Engineer: The target is a bacterial HEPN domain-containing protein: MPDIDAARLFLTAGQRDLQALGNMLDAQAFPLEIFGFHAQQAVEKCLKSRLALAGREIPRSHNIRHLIVLLEEAGITADNLWDLVSLTAFAVQFRYESFEALDDDLDRPALFARIQGLVASCEGLLGE

The starting antibody Fv, numbered sequentially along its heavy (H:) and light (L:) chains, is: VH: QVQLQQPGAELVKPGASVKLSCKASGYTFTEFNMHWVKQRPGRGLEWIGRIIPAVGAAAYNEKFKSKATLQVDKPSSTAYMQLSSLTSEDSAVYYCAREDIDYSSLFAYWGQGTTLTVSS VL: QAVVTQESALTTSPGETVTLTCRSSTGAVTRGNDPNWVQEKPDHLFTGLIGGTSNRNPGVPARFSGSLIGDKAALTITGGQTEDEAIYFCALVYNGRIVFGGGTKLTVL

This is the structural model for those sequences.
């Protein structure tokens, strides 16, 4: 059975993470690990929202690969999501100290736009 | 099968630098963080630092901030640690170890270690 | 700076239960310290056993369990085997930094 209430709760959480990302595009103002954490959380929440809409059990996993596999097992096309699996590296390390300076090569505007598209797709599925 | 492949040994002179490698296979290299660990005989383990391969950013144990530099090469799925201004105190076995987030495991998989000998 | 303390050596027998402990100089060990346990066997063979206090890594035998006991992290080997003779390290996290204990040499006689 689709769980519309759970899907909306996950989407709302993902929208909050997306809003945070939009305010963190300046790499000099915001540490990489904080931006990366919210990026990972936004994607995780969107995938969990889609699993809830498919009536699937929602794992407690932060592993994006695992969530994509579960979507595919539910018959949901996920071919365009595999580029996001590397965000898993940002999960849970944000309970720890900031990473120290090397110039990172993360394109924050591009990643923000990518995640904005994912959130918009989830909004469409819920009639938002 | 996750594997972390390290050279068995390196012999270097005091004052030089060395770049130790850790070639990863059996998983998507950028998905999980990599740690480096030092072991001297009879002295246990010391955590050197952690690198995020997706972006190349690293965090260090304060003791090693002026000694070690962590890097990655994404196309070859290889993590590197450069050690500078080598002294006899740097003679040790050095390991890479990969995290596994689903078990909150900091050191789930280990390389076999590289024995570094700093000798005049 | 935080010091992580383990028993230097313990002896057990096949079939017996043994518990190794991991103490923090800063106070009680909590889940926030993310206790991890690692096994070293001869020829530098390291295996991650436990993460996040109690989560067994894939392929780790069920006789290994992690917990918090009193103010310490603990690794319990229930029904120990001769192959469990090894050095066991715990690691604790403090503000993103990782500190290893000195290691416990477990002898199985």
């Amino acid at each position: 059975m689709p769980d519309i209430d759970a899907a909306r709760l996950f989407l709302t959480a993902g929208q909050r993470d997306l809003q945070a990302l939009g305010n963190m595009l300046d790499a000099q103002a915001f540490p990489l690990e904080i931006f990366g954490f919210h990026a990972q959380q936004a994607v995780e929440k969107c995938l969990k929202s889609r699993l809830a809409l498919a009536g699937r059990e929602i794992p407690r996993s932060h592993n994006i690969r695992h969530l994509i596999v579960l979507l595919e097992e539910a018959g949901i096309t996920a071919d365009n999501l595999w580029d996001l699996v590397s965000l898993t590296a940002f999960a849970v390390q944000f309970r720890y100290e900031s990473f120290e300076a090397l110039d990172d090569d993360l394109d924050r505007p591009a990643l923000f736009a990518r995640i904005q598209g994912l959130v918009a797709s989830c909004e469409g599925l819920l009639g938002e | 099968q996750v594997q972390l492949q390290q050279p068995g040994a390196e012999l270097v002179k005091p004052g030089a630098s060395v770049k130790l490698s850790c070639k990863a296979s059996g998983y998507t290299f950028t998905e999980f963080n990599m740690h480096w660990v030092k072991q001297r005989p009879g002295r246990g383990l010391e955590w050197i630092g952690r690198i995020i391969p997706a972006v190349g950013a690293a965090a260090y144990n304060e003791k090693f901030k002026s000694k070690a530099t962590l890097q990655v090469d994404k196309p070859s799925s290889t993590a590197y640690m450069q050690l500078s201004s080598l002294t006899s105190e740097d003679s040790a076995v050095y390991y890479c170890a990969r995290e596994d987030i689903d078990y909150s495991s900091l050191f789930a998989y280990w390389g076999q270690g590289t024995t570094l000998t700093v000798s005049s | 700076q935080a010091v992580v303390t383990q028993e230097s050596a313990l002896t057990t027998s096949p079939g017996e239960t043994v518990t190794l402990t991991c103490r923090s100089s800063t106070g009680a060990v909590t889940r926030g310290n993310d206790p991890n346990w690692v096994q070293e066997k001869p020829d530098h063979l390291f295996t991650g056993l436990i993460g996040g206090t109690s989560n067994r890594n894939p392929g780790v035998p069920a006789r290994f369990s992690g917990s918090l006991i009193g103010d310490k992290a603990a690794l319990t080997i229930t029904g120990g085997q001769t192959e469990d003779e090894a050095i066991y390290f715990c690691a604790l996290v403090y503000n993103g930094r990782i500190v290893f204990g000195g290691g416990t040499k477990l002898t199985v006689l």

Analyst: All structures and outcomes here are a model's predictions, plausible but unconfirmed by measurement.

Engineer: Is H:T30L+H:I52L favourable or unfavourable for binding?

Analyst: Unfavourable, as predicted. In CDR-H1, H:Thr30 hydrogen-bonds to target Ser86, while in CDR-H2, H:Ile52 rests against target Phe90 and Phe99. The variant cannot be placed reliably. Losing the hydroxyl or altering the branching could be responsible, and the starting design stays.

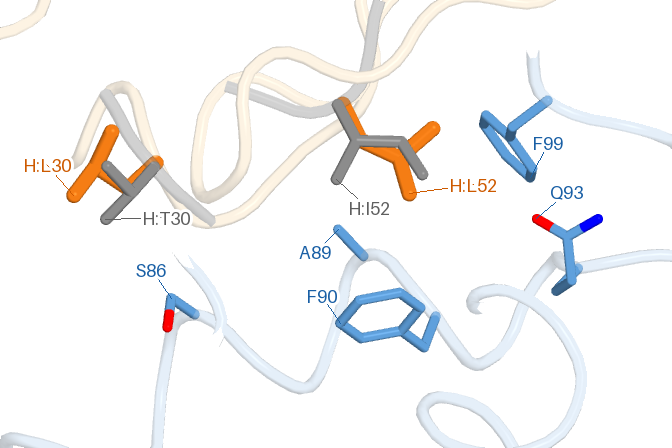
H:T30L+H:I52L is shown with old side chains gray, new ones orange and target residues, including Ser86, Phe90 and Phe99, blue. Throughout, dashed lines are the polar contacts of just the one model drawn; some don't hold up in repeat predictions, and the text doesn't count them.

Engineer: Would you expect H:I101V to help the binder engage?

Analyst: Yes, it should help. Valine keeps this CDR-H3 position's contacts with target Ala91 and Val92 and adds His62. Neighbouring H:Asp102 gains packing against target Ser61 and a hydrogen bond to the His62 backbone. Trimming one carbon may let the loop settle closer. This becomes the working design.

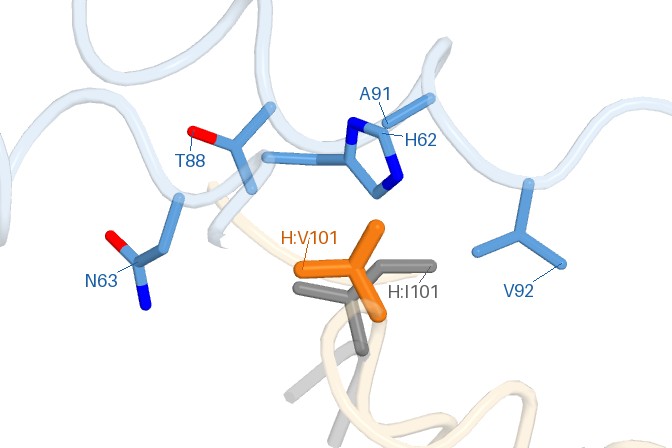
H:I101V is shown with target His62, Ala91 and Val92.

Engineer: Rate H:E99Y as positive, negative or null for affinity.

Analyst: Strongly negative, most likely. H:Glu99 in CDR-H3 only grazes target Val92, yet with tyrosine no dependable pose emerges. That slight contact doesn't explain the loss. Glutamate stays.

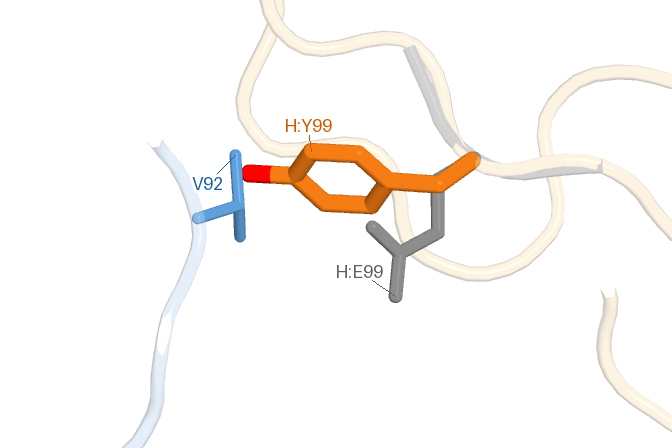
H:E99Y is laid onto the earlier pose beside target Val92.

Engineer: Does the H:V101F variant gain or lose affinity?

Analyst: It is predicted to lose a great deal. Valine nestles against target His62, Ala91 and Val92, whereas phenylalanine leaves the binding mode uncertain. Since valine also beats isoleucine, space here is probably limited. Valine is retained.

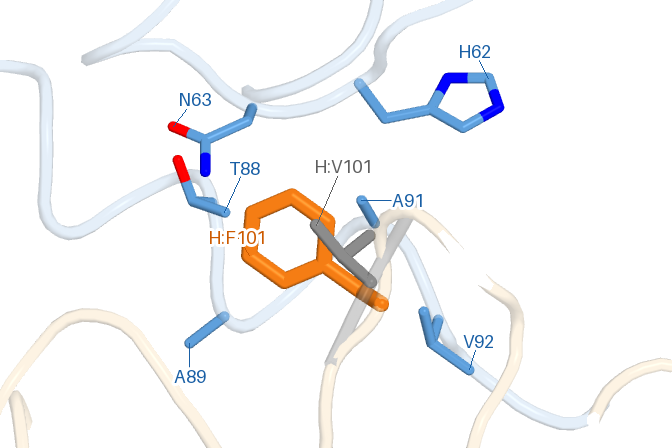
H:V101F is overlaid on the earlier pose near target His62, Ala91 and Val92.

Engineer: Does H:R50Q improve binding?

Analyst: No, modelled binding worsens. H:Arg50 in CDR-H2 lies against target Phe94 and forms a salt bridge with Glu97; glutamine contacts Phe99 instead. Framework H:Lys74 gains a salt bridge to target Asp105, but H:Asn33 loses its hydrogen bond to the target's Ala89 backbone. The positive charge seems useful, and arginine remains.

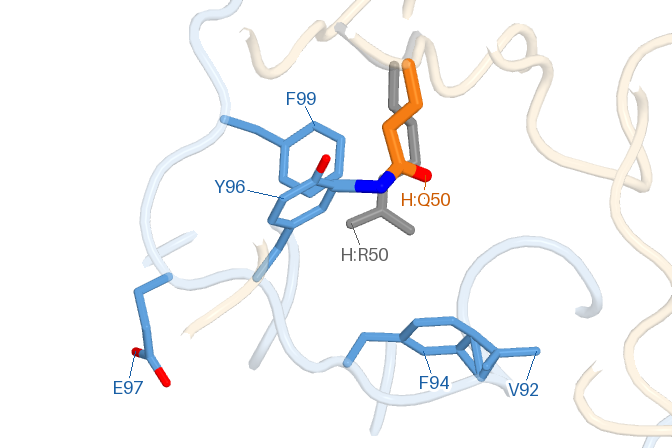
H:R50Q is shown with target Phe94, Glu97 and Phe99.

Engineer: Is H:D100E favourable or unfavourable?

Analyst: Favourable, by prediction. Neither acid makes steady contact with the target from this CDR-H3 position. H:Lys74 gains its salt bridge to target Asp105, but that also appears with the unfavourable H:R50Q, so the contacts offer no clear explanation. The change joins the working design.

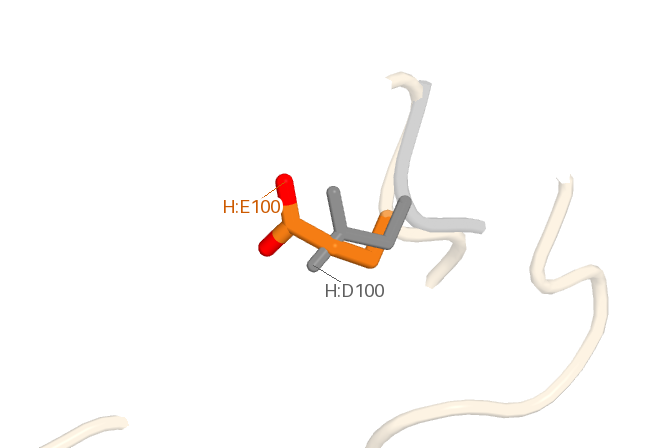
H:D100E is shown with no target residue near enough to draw.

Engineer: Would you expect H:A58F+H:D102T to help?

Analyst: No, it should hinder engagement badly. H:Ala58 in CDR-H2 skims target Phe99 and Glu100, while H:Asp102 hydrogen-bonds to target Ser61 and the His62 backbone. The variant has no trustworthy pose. Added bulk, disrupted hydrogen bonds or both may be to blame, and neither change is kept.

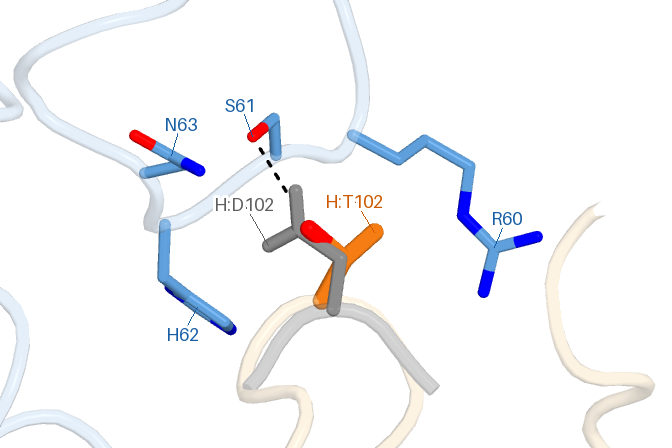
H:D102T is shown with target Ser61, His62 and Asn63.

Engineer: How would you rate L:G96L for affinity?

Analyst: Negative, most likely. L:Gly96 in CDR-L3 lightly brushes target Tyr96 and Glu97, and leucine presses against that glutamate. A greasy side chain may be a poor neighbour for the charge, or the loop may need glycine's flexibility. Glycine stays.

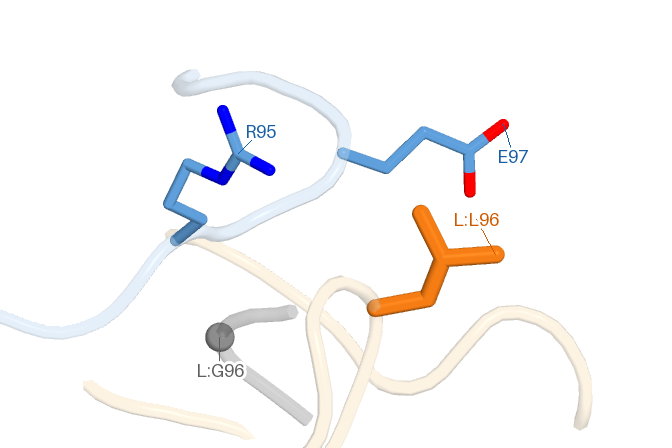
L:G96L is shown near target Arg95 and Glu97, with the old binder laid onto the new pose.

Engineer: Does the H:N33T variant gain or lose affinity?

Analyst: Computed affinity falls sharply. H:Asn33 in CDR-H1 hydrogen-bonds to the target's Ala89 backbone, and with threonine the model finds no convincing placement. The shorter, branched side chain probably cannot reproduce the amide's reach, so this change is dropped.

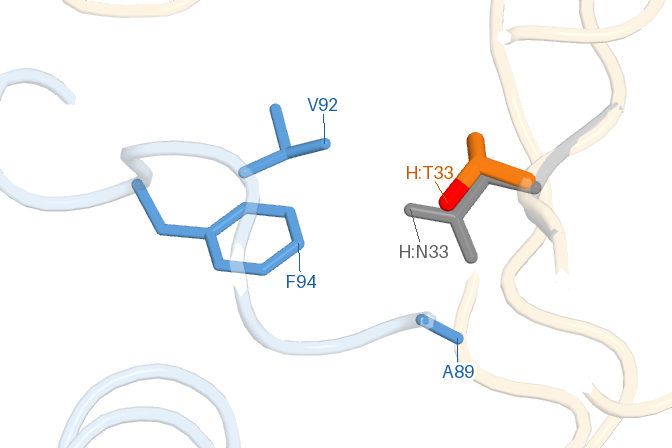
H:N33T is laid onto the earlier pose near target Ala89, Val92 and Phe94.

Engineer: Does H:A54F+L:D34Y improve binding?

Analyst: Yes, predicted binding improves. In CDR-H2, H:Ala54 hardly reaches target Ser86, whereas phenylalanine lies against Ser86 and Phe90. In CDR-L1, L:Asp34 has no steady contact, whereas tyrosine meets target Phe94. H:Leu106 and L:Val93 also close around Phe94, replacing H:Arg50 and H:Ile52. H:Ala57 picks up target Leu102, and H:Val55 leaves target Leu32.

The new rings plausibly cover hydrophobic surface better, though this round cannot divide the credit. Both enter the working design.

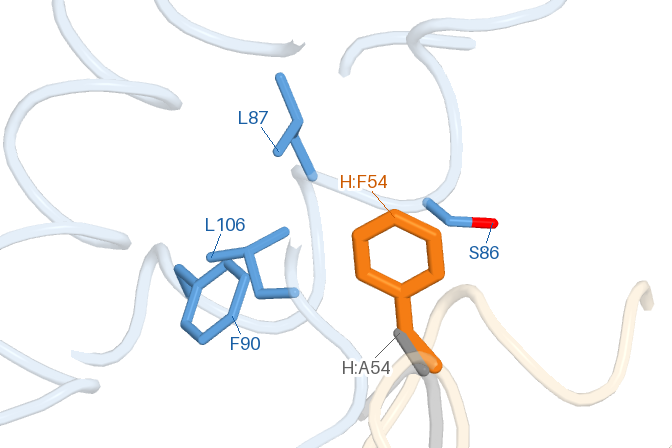
H:A54F is shown with target Ser86, Leu87, Phe90 and Leu106.

Engineer: Is H:E31L+H:N33W favourable or unfavourable?

Analyst: Highly unfavourable in the model. H:Glu31 in CDR-H1 forms a salt bridge with target Arg65, touches Val85 and shares a backbone hydrogen bond with Ala89, which H:Asn33 also holds. No reliable pose survives. Leucine removes the charge and tryptophan may crowd the site, but their effects aren't separated. Both are discarded.

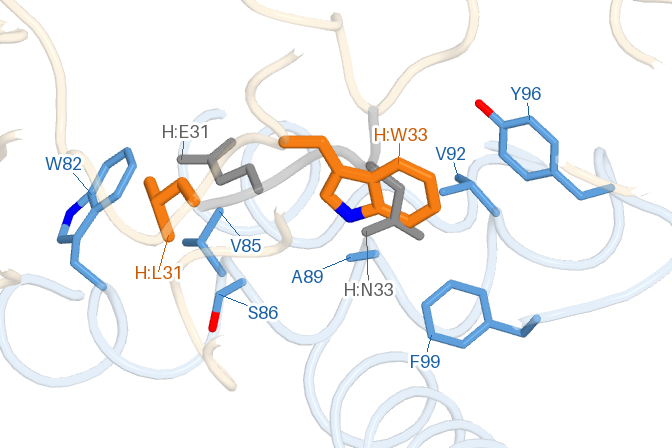
H:E31L+H:N33W is shown with target Val85, Ala89 and Val92.

Engineer: Would you expect H:T30K+H:R50A to help?

Analyst: No, it should hinder engagement severely. H:Thr30's hydrogen bond to target Ser86 gives way to glancing lysine contacts with Ser86 and Ala89. H:Arg50, by now paired with target Glu33, trades that salt bridge for alanine packing against Tyr96. Despite some new packing elsewhere, H:Val55 loses target Asp104 and its backbone bond to Asp105. Either change could drive the loss, and neither carries forward.

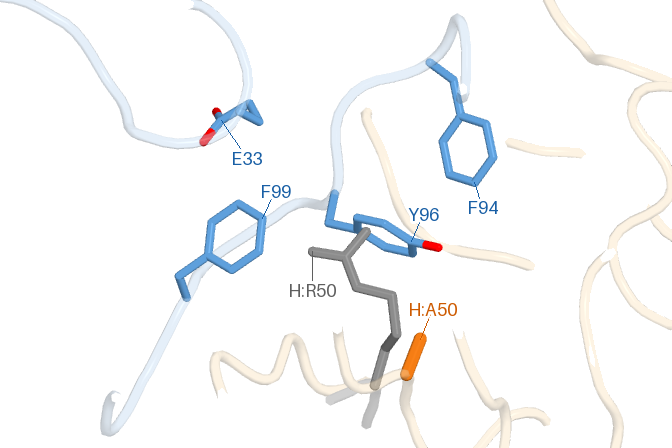
H:R50A is shown with target Glu33, Phe94 and Tyr96.

Engineer: Rate H:A57H for affinity.

Analyst: Very negative, most likely. Alanine in CDR-H2 sits against target Leu102, while histidine meets Leu32 in a shifted pose. H:Val55 loses its hold on target Asp104 and Asp105, and framework H:Lys65 loses its salt bridge to target Glu100. The ring may be too large for the original arrangement. Alanine stays.

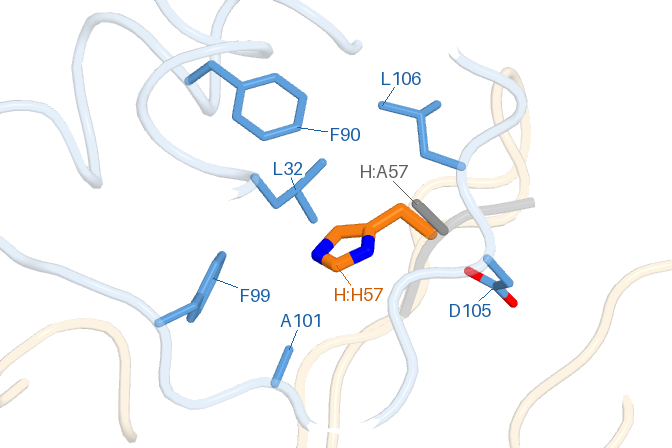
H:A57H is shown near target Leu32, Phe99 and Asp105, with the old binder laid onto the new pose.

Engineer: Does the H:E31R variant gain or lose affinity?

Analyst: A large loss is expected. Glutamate pairs with target Arg65, and the arginine variant cannot be positioned with confidence. Reversing the charge probably turns attraction into repulsion. The working design keeps glutamate.

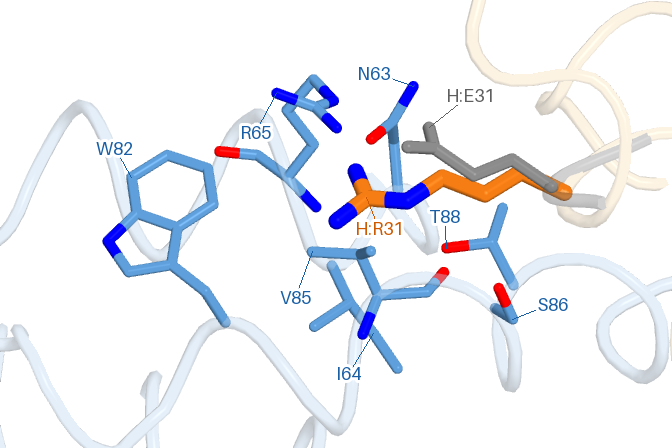
H:E31R is overlaid on the earlier pose near target Arg65 and Val85.

Engineer: Does H:E99S improve binding?

Analyst: No, predicted binding is far worse. Glutamate just brushes target Val92 and Phe94; serine grazes Gln93 and the binder shifts. CDR-H1 finds new contacts with target Arg65 and Ser86, but H:Thr28, H:Thr30 and H:Glu31 lose their original hydrogen bonds. Since both larger tyrosine and smaller serine fare badly, glutamate may support the shape of CDR-H3. It is retained.

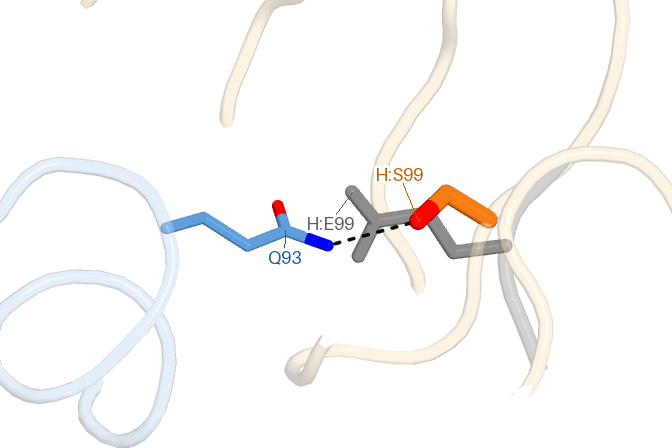
H:E99S is shown beside target Gln93, with the old binder laid onto the new pose.

Engineer: Which design comes out best?

Analyst: The one carrying H:A54F+H:D100E+H:I101V+L:D34Y, predicted to be far better than the start, with a confidently modelled interface: VH: QVQLQQPGAELVKPGASVKLSCKASGYTFTEFNMHWVKQRPGRGLEWIGRIIPFVGAAAYNEKFKSKATLQVDKPSSTAYMQLSSLTSEDSAVYYCAREEVDYSSLFAYWGQGTTLTVSS VL: QAVVTQESALTTSPGETVTLTCRSSTGAVTRGNYPNWVQEKPDHLFTGLIGGTSNRNPGVPARFSGSLIGDKAALTITGGQTEDEAIYFCALVYNGRIVFGGGTKLTVL

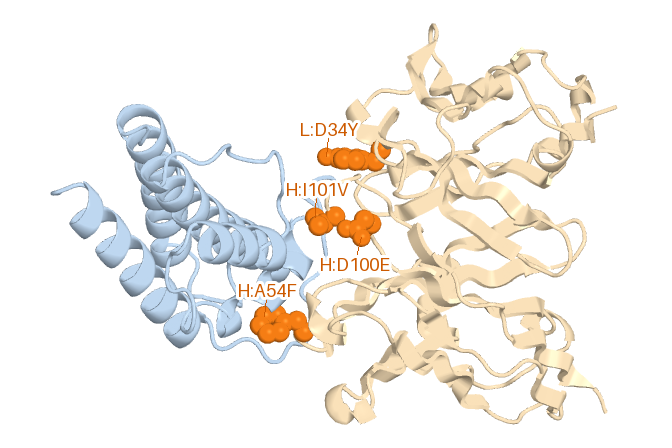
The final complex shows the target pale blue, the binder pale orange and side chains that differ from the start as orange spheres.

Engineer: What does this target want from a binder?

Analyst: The predictions favour polar anchors around hydrophobic packing. In CDR-H1, that means acidic H:Glu31 facing target Arg65 and the H:Asn33 amide on the target's Ala89 backbone, with H:Thr28 and H:Thr30 hydrogen-bonding to target Arg65 and Ser86. Basic H:Arg50 pairs with a target glutamate, and H:Asp102 holds target Ser61 and His62.

Target Phe90 is covered by H:Ile52, H:Phe54 and H:Val55, and target Phe94 by H:Leu106, L:Tyr34 and L:Val93, although the two added rings are supported only as a pair. Compact residues suit H:Ala57, H:Val101 and L:Gly96, and the model prefers H:Glu99 and H:Glu100 despite little or no direct contact.

The predictions argue against enlarging the compact positions, removing or reversing the paired charges, and assuming that a residue is free to change because it scarcely meets the target.